The target was an Hpt domain-containing protein from a Gammaproteobacteria bacterium.

Target sequence: MITDTSVVRISADLADLVPRYLNNRQSDLDAARQLLRDGDFYLLAGMAHRIRGSASSYGFVGLDVIAKAIERAAQQRDSADIEHHLQALERFLQNVEVAYV

Starting antibody Fv, numbered sequentially along each chain: VH: EVKLQESGPSLVKPSQTLSLTCSVTGDSIKSAYWSWIRQFPGNRLEYMGFVSISGSTEYNPSLKSRISITRDTSKNQYYLDLNSVTTEDTAVYYCANTSGIYWGQGTTVTVSS VL: DIELTQSPATLSVTPGNSVSISCRASQSIIDIFGRQRLFWYQQKSHESPRLLIKYATTLESGIPSRFSGSGSGTDFTLSINSVETEDLAVYFCQQNLSFPATFGGGTKLEIK

All structures and binding effects described here were computed, not measured.

The first step, VH p.Ser54Leu in CDR-H2, increased predicted affinity and was kept. Serine had hydrogen-bonded to Glu83 and Gln87 on a target helix. Leucine gave up the Gln87 bond but lay against Glu83 and His84, holding Glu83 through its backbone. Covering more of the helix probably outweighed the losses, which included a salt bridge from VL Arg35 to target Asp38.

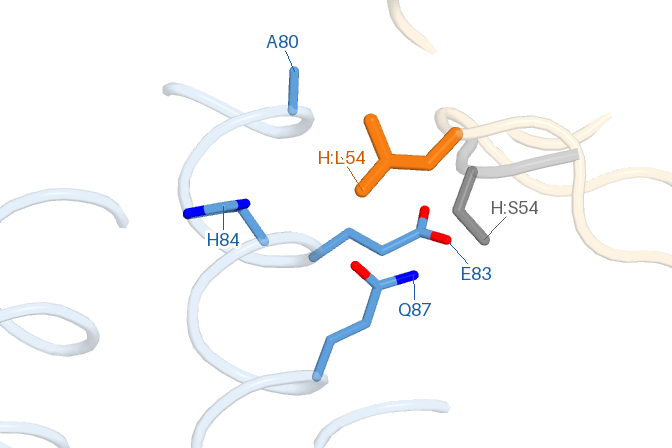
VH p.Ser54Leu, with the old side chain in gray, the new one in orange, and target Ala80, Glu83, His84 and Gln87 in blue. Dashes in these pictures mark polar contacts in a single prediction; the description keeps to bonds found in a majority of the models.

Next door, VH p.Ile53Leu was strongly disfavored by the calculation. Isoleucine had rested against target Leu36, Ser79 and Ala80, with a backbone hydrogen bond to Glu83. The leucine variant could not be placed reliably, so its contacts offered no explanation.

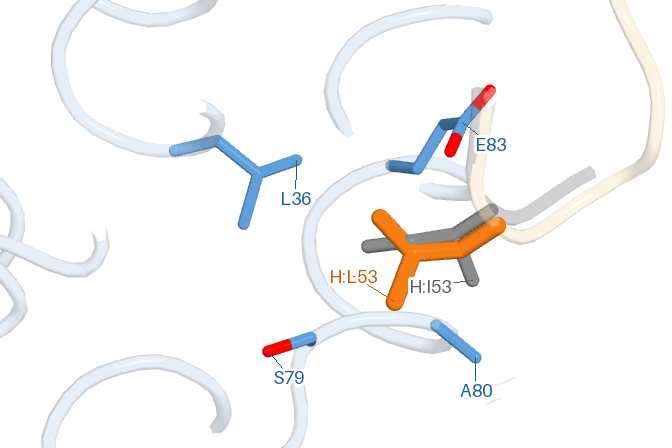
VH p.Ile53Leu, with target Leu36, Ser79, Ala80 and Glu83.

In CDR-H1, VH p.Tyr33Leu outperformed the best design so far in silico and replaced it. Leucine lost the tyrosine's hydrogen bond to target Glu83 but preserved its contact with Leu36 and Arg37, while VH Thr98 settled against target Arg37. A smaller nonpolar side chain apparently sufficed here.

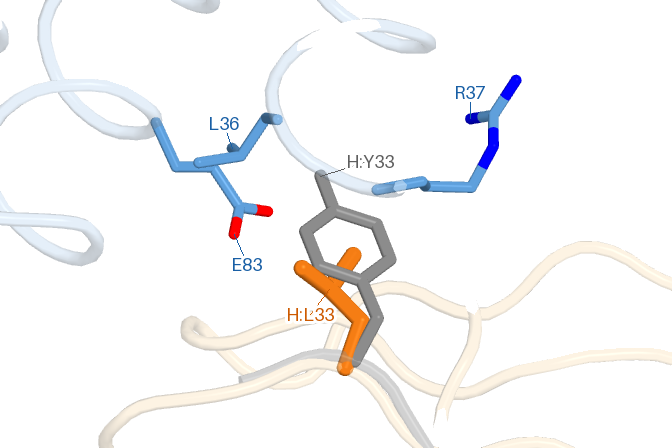
VH p.Tyr33Leu, with target Leu36, Arg37 and Glu83.

With VH p.Ser31Glu, in the same loop, the modelled interaction got weaker, and serine stayed. Both side chains only grazed target Ser79, so the added charge found no partner, and the contacts left the decline unexplained.

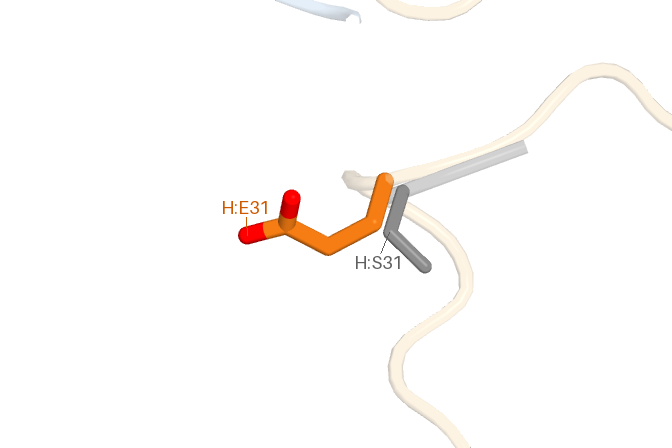
VH p.Ser31Glu, with no target residue close enough to be drawn.

The next step repeated VH p.Ile53Leu, now alongside VH Leu33, and predicted affinity again decreased sharply. Isoleucine's contacts with target Leu36, Ser79, Ala80 and Glu83 gave way to an uncertain binding geometry. The two residues are isomers, so their different branching may have mattered.

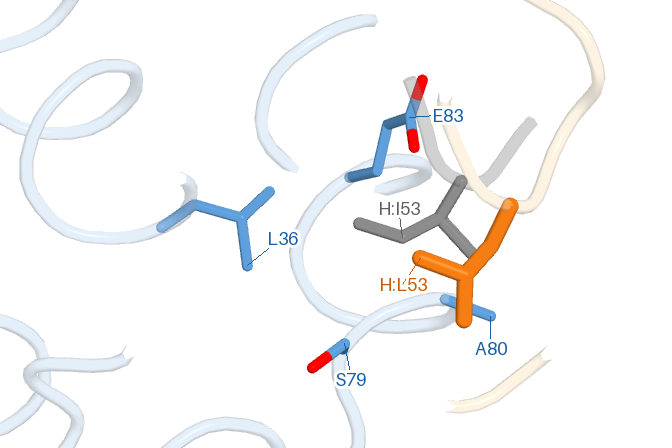
VH p.Ile53Leu, shown near target Leu36, Ser79, Ala80 and Glu83.

VL p.Phe33Trp, in CDR-L1, underperformed in silico and was dropped. Phenylalanine had sat on a hydrophobic patch formed by target Leu35, Leu43 and Met47. Tryptophan covered these and reached target Ala31, but VL Ile32 lost its own contact with that residue. The larger ring may have displaced its neighbor.

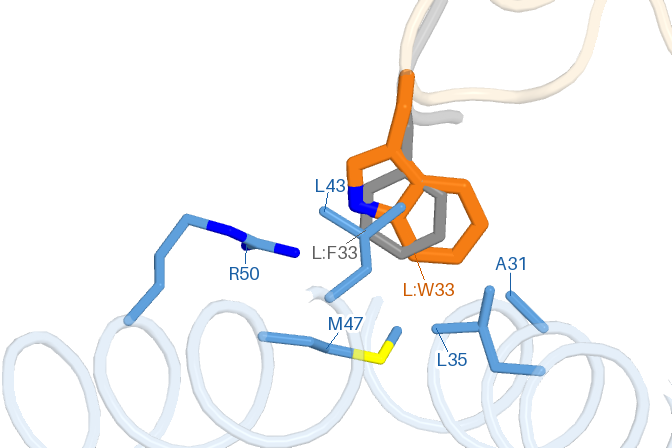
VL p.Phe33Trp, with target Ala31, Leu35, Leu43, Met47 and Arg50.

The modelled interaction got much weaker with VL p.Asn96Leu in CDR-L3, so asparagine remained. It had lightly brushed target Gln34 and Asp38, whereas leucine brushed only Gln34. Such faint contacts hardly explained the size of the drop, though a greasy side chain may have been ill suited to these polar surroundings.

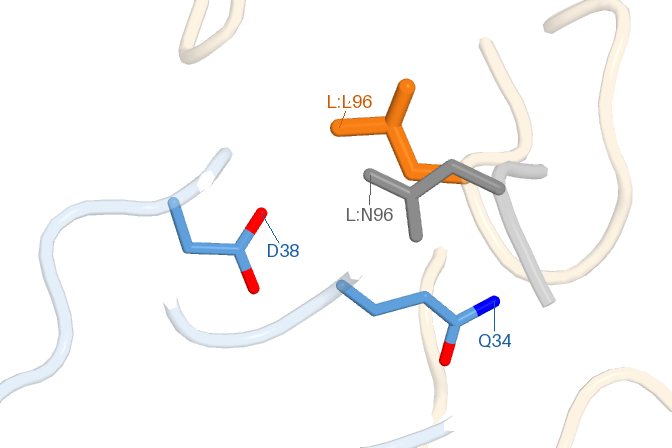
VL p.Asn96Leu, with target Gln34 and Asp38.

Back in CDR-H2, VH p.Ile53Ala was favored by the calculation and carried forward. Alanine still met target Ser79 and Ala80 and kept the backbone hydrogen bond to Glu83. It no longer reached Leu36, and VH Leu33 lost contact with target Arg37. Taken with the leucine results, this suggested a tight spot where a methyl group fitted easily and bulk was tolerated only in certain shapes.

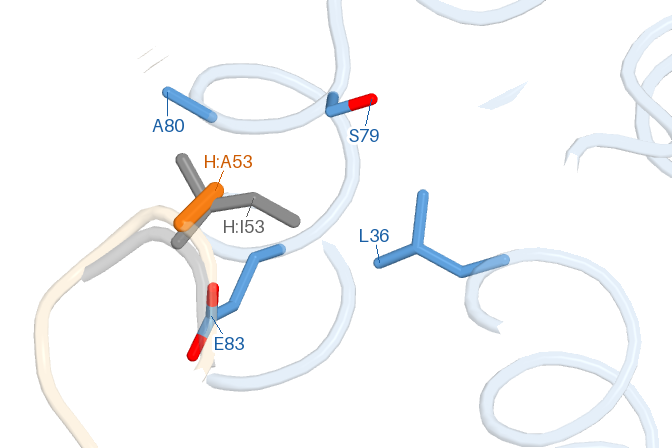
VH p.Ile53Ala, with target Leu36, Ser79, Ala80 and Glu83.

VL p.Phe33Leu decreased predicted affinity and was set aside. In the best design so far, the ring spanned target Ala31, Leu35, Leu43 and Met47, but leucine reached only Leu35 and Met47. VL Arg35 also came against target Leu43 and lost a salt bridge to Asp38. Leucine seemed too small to cover the patch.

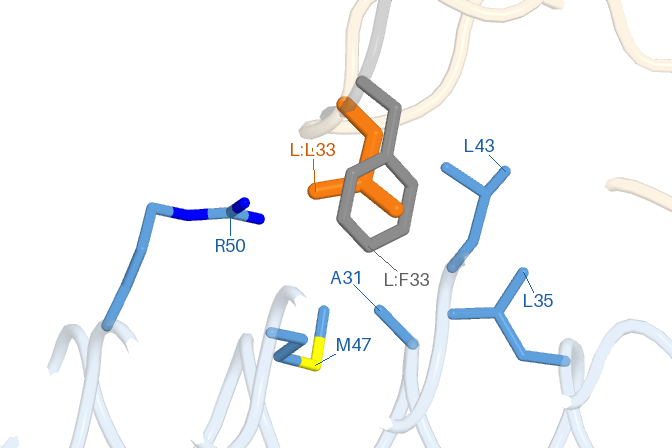
VL p.Phe33Leu, with target Ala31, Leu35, Leu43, Met47 and Arg50.

In CDR-H3, VH p.Thr98Leu underperformed badly in silico and was discarded. Leucine still leaned on target Arg37 but lacked the hydroxyl to bond with its backbone as threonine had. VH Ser99 also lost its backbone hydrogen bond to that arginine and its contact with Asp38, suggesting that threonine helped hold the loop against the target.

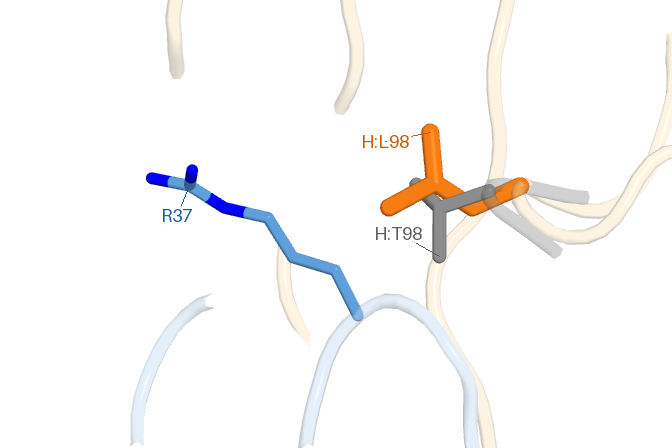
VH p.Thr98Leu, with target Arg37.

One step combined VH p.Ser52Asn and p.Leu54Asn in CDR-H2 with VL p.Tyr55Lys in CDR-L2, and the calculation strongly disfavored the set. Beforehand, VH Ser52 had hydrogen-bonded to target Glu83, VH Leu54 had covered Ala80, Glu83 and His84, and VL Tyr55 had bonded to Asp38. The variant had no dependable placement, and no single substitution could be blamed. None was kept.

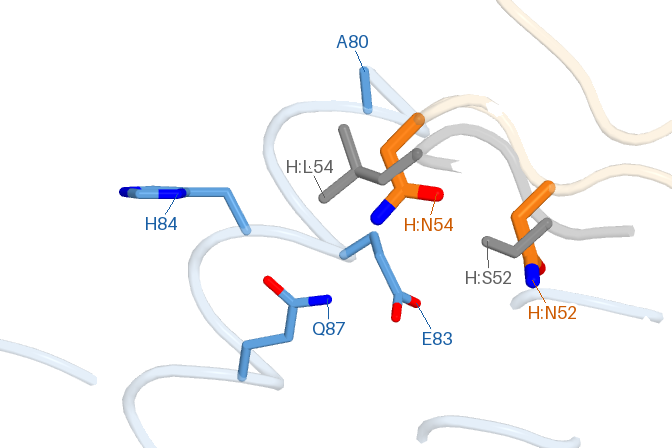
VH p.Leu54Asn and p.Ser52Asn, with target Ala80, Glu83, His84 and Gln87.

Another combination, VH p.Ser52Thr with VL p.Gln36Ser and p.Asn96Thr, strengthened the modelled interaction and became the best design so far. VH Thr52 kept the hydrogen bond to target Glu83 and added packing against it. VL position 36, in CDR-L1, had no steady target contact before or after, and VL Thr96 only skimmed Gln34. Elsewhere, VH Leu33 regained target Arg37, while VL Arg35 lost its bridge to Asp38. Threonine's extra methyl at VH 52 was a plausible contributor, but the substitutions were not tested separately.

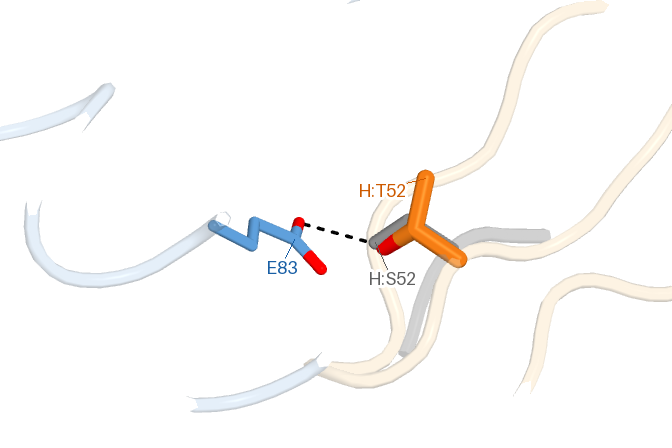
VH p.Ser52Thr, with target Glu83.

Predicted affinity decreased steeply with VL p.Arg37Leu in CDR-L1, and the arginine was retained. Leucine preserved the contact with target Gln34 but could not form the salt bridge to Asp38. That charge pair was probably worth more than the hydrogen bond gained between VL Thr96 and target Gln34.

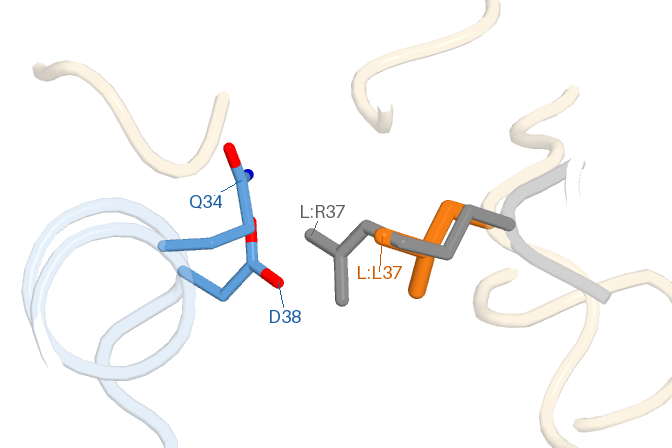
VL p.Arg37Leu, with target Gln34 and Asp38.

Together, VH p.Phe50Leu in CDR-H2 and VL p.Arg35Tyr and p.Arg37Tyr in CDR-L1 underperformed by a wide margin in silico and were rejected. VH Leu50 scarcely reached target Arg37, where phenylalanine had rested. VL Tyr35 met target Leu43 and VL Tyr37 met Gln34 and Leu35, but the arginines' salt bridges to Asp40 and Asp38 disappeared. New contacts, including a bridge from VH Glu58 to target Arg37, did not compensate. Losing positive charge probably hurt, though its share could not be isolated.

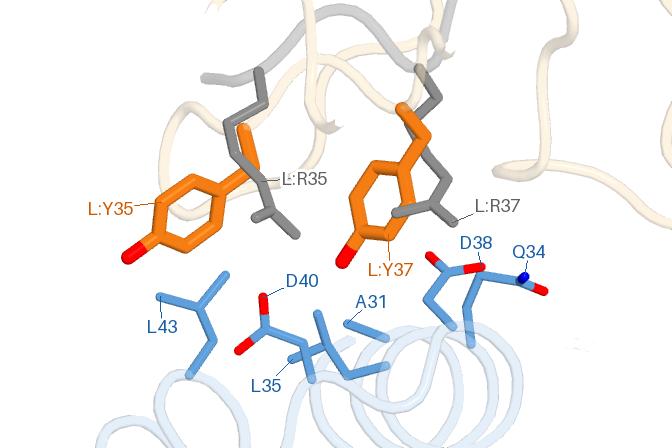
VL p.Arg37Tyr and p.Arg35Tyr, with target Ala31, Gln34, Leu35, Asp38, Asp40 and Leu43.

VL p.Phe33Val made the modelled interaction far weaker, so phenylalanine stayed. Valine lost the ring's contacts with target Ala31 and Leu35 and only grazed Leu43, Met47 and Arg50, although VL Ile32 picked up target Asp28 and Met47. Being shorter than leucine, valine presumably left even more of the hydrophobic patch uncovered.

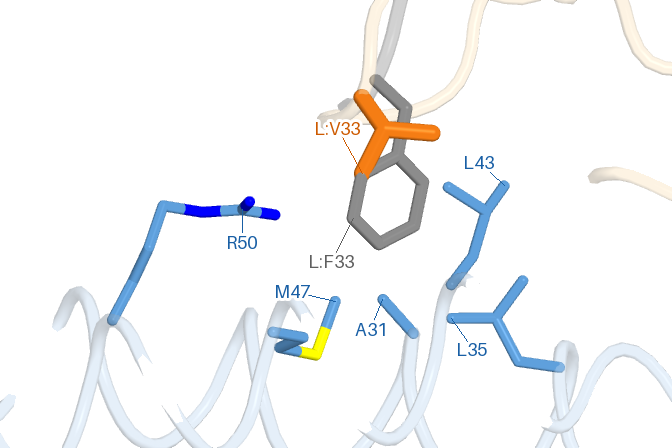
VL p.Phe33Val, with target Ala31, Leu35, Leu43, Met47 and Arg50.

In CDR-L3, VL p.Thr96Arg increased predicted affinity and was adopted. Where threonine had merely skimmed target Gln34, arginine formed a salt bridge with Asp38. VL Tyr55 also gained a hydrogen bond to target Asp40, and the backbone of VL Leu97 gained one to Gln34. A long, positive side chain appeared to suit this acidic site better than asparagine, threonine or leucine had.

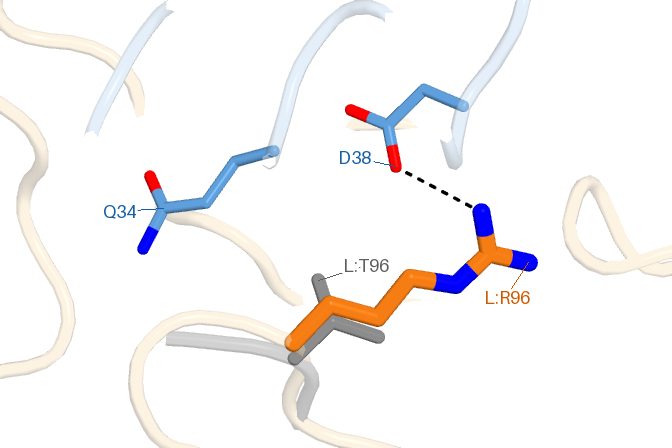
VL p.Thr96Arg, with target Gln34 and Asp38.

That step produced the best design overall, which far outperformed the start in silico and had a confidently predicted interface. It carried VH p.Tyr33Leu, p.Ser52Thr, p.Ile53Ala and p.Ser54Leu, plus VL p.Gln36Ser and p.Asn96Arg.

Final design: VH: EVKLQESGPSLVKPSQTLSLTCSVTGDSIKSALWSWIRQFPGNRLEYMGFVTALGSTEYNPSLKSRISITRDTSKNQYYLDLNSVTTEDTAVYYCANTSGIYWGQGTTVTVSS VL: DIELTQSPATLSVTPGNSVSISCRASQSIIDIFGRSRLFWYQQKSHESPRLLIKYATTLESGIPSRFSGSGSGTDFTLSINSVETEDLAVYFCQQRLSFPATFGGGTKLEIK

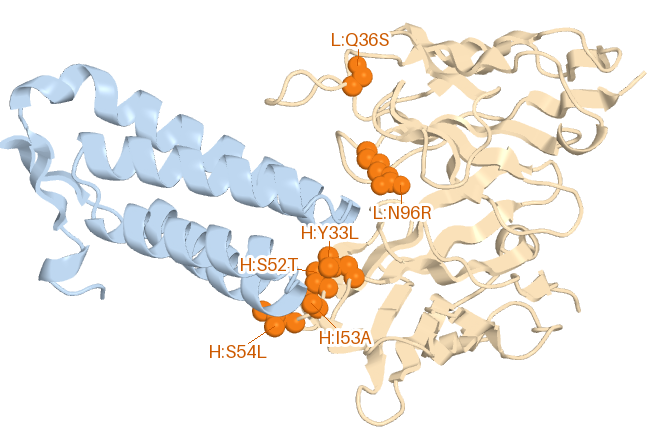
The whole final complex, with the target in pale blue, the binder in pale orange, and side chains that differ from the start as orange spheres.

Against this target, the predictions favored positive charge facing Asp38 and Asp40: arginines at VL 37 and 96, supported by VL Arg35 and hydrogen bonds from VL Tyr55. Leucine at VL 37 or 96 was a choice to avoid. On the target's hydrophobic patch of Ala31, Leu35, Leu43 and Met47, they favored phenylalanine at VL 33 over tryptophan, leucine and especially valine.

Around target Leu36 and Arg37, the favored design used nonpolar contacts from VH Leu33 and Phe50, with a hydrogen-bonding threonine at VH 98 that leucine could not replace. Along the target helix from Ser79 to His84, the predictions favored a small hydroxyl-bearing residue at VH 52, leucine at VH 54, and between them alanine at VH 53, where leucine was the side chain to avoid.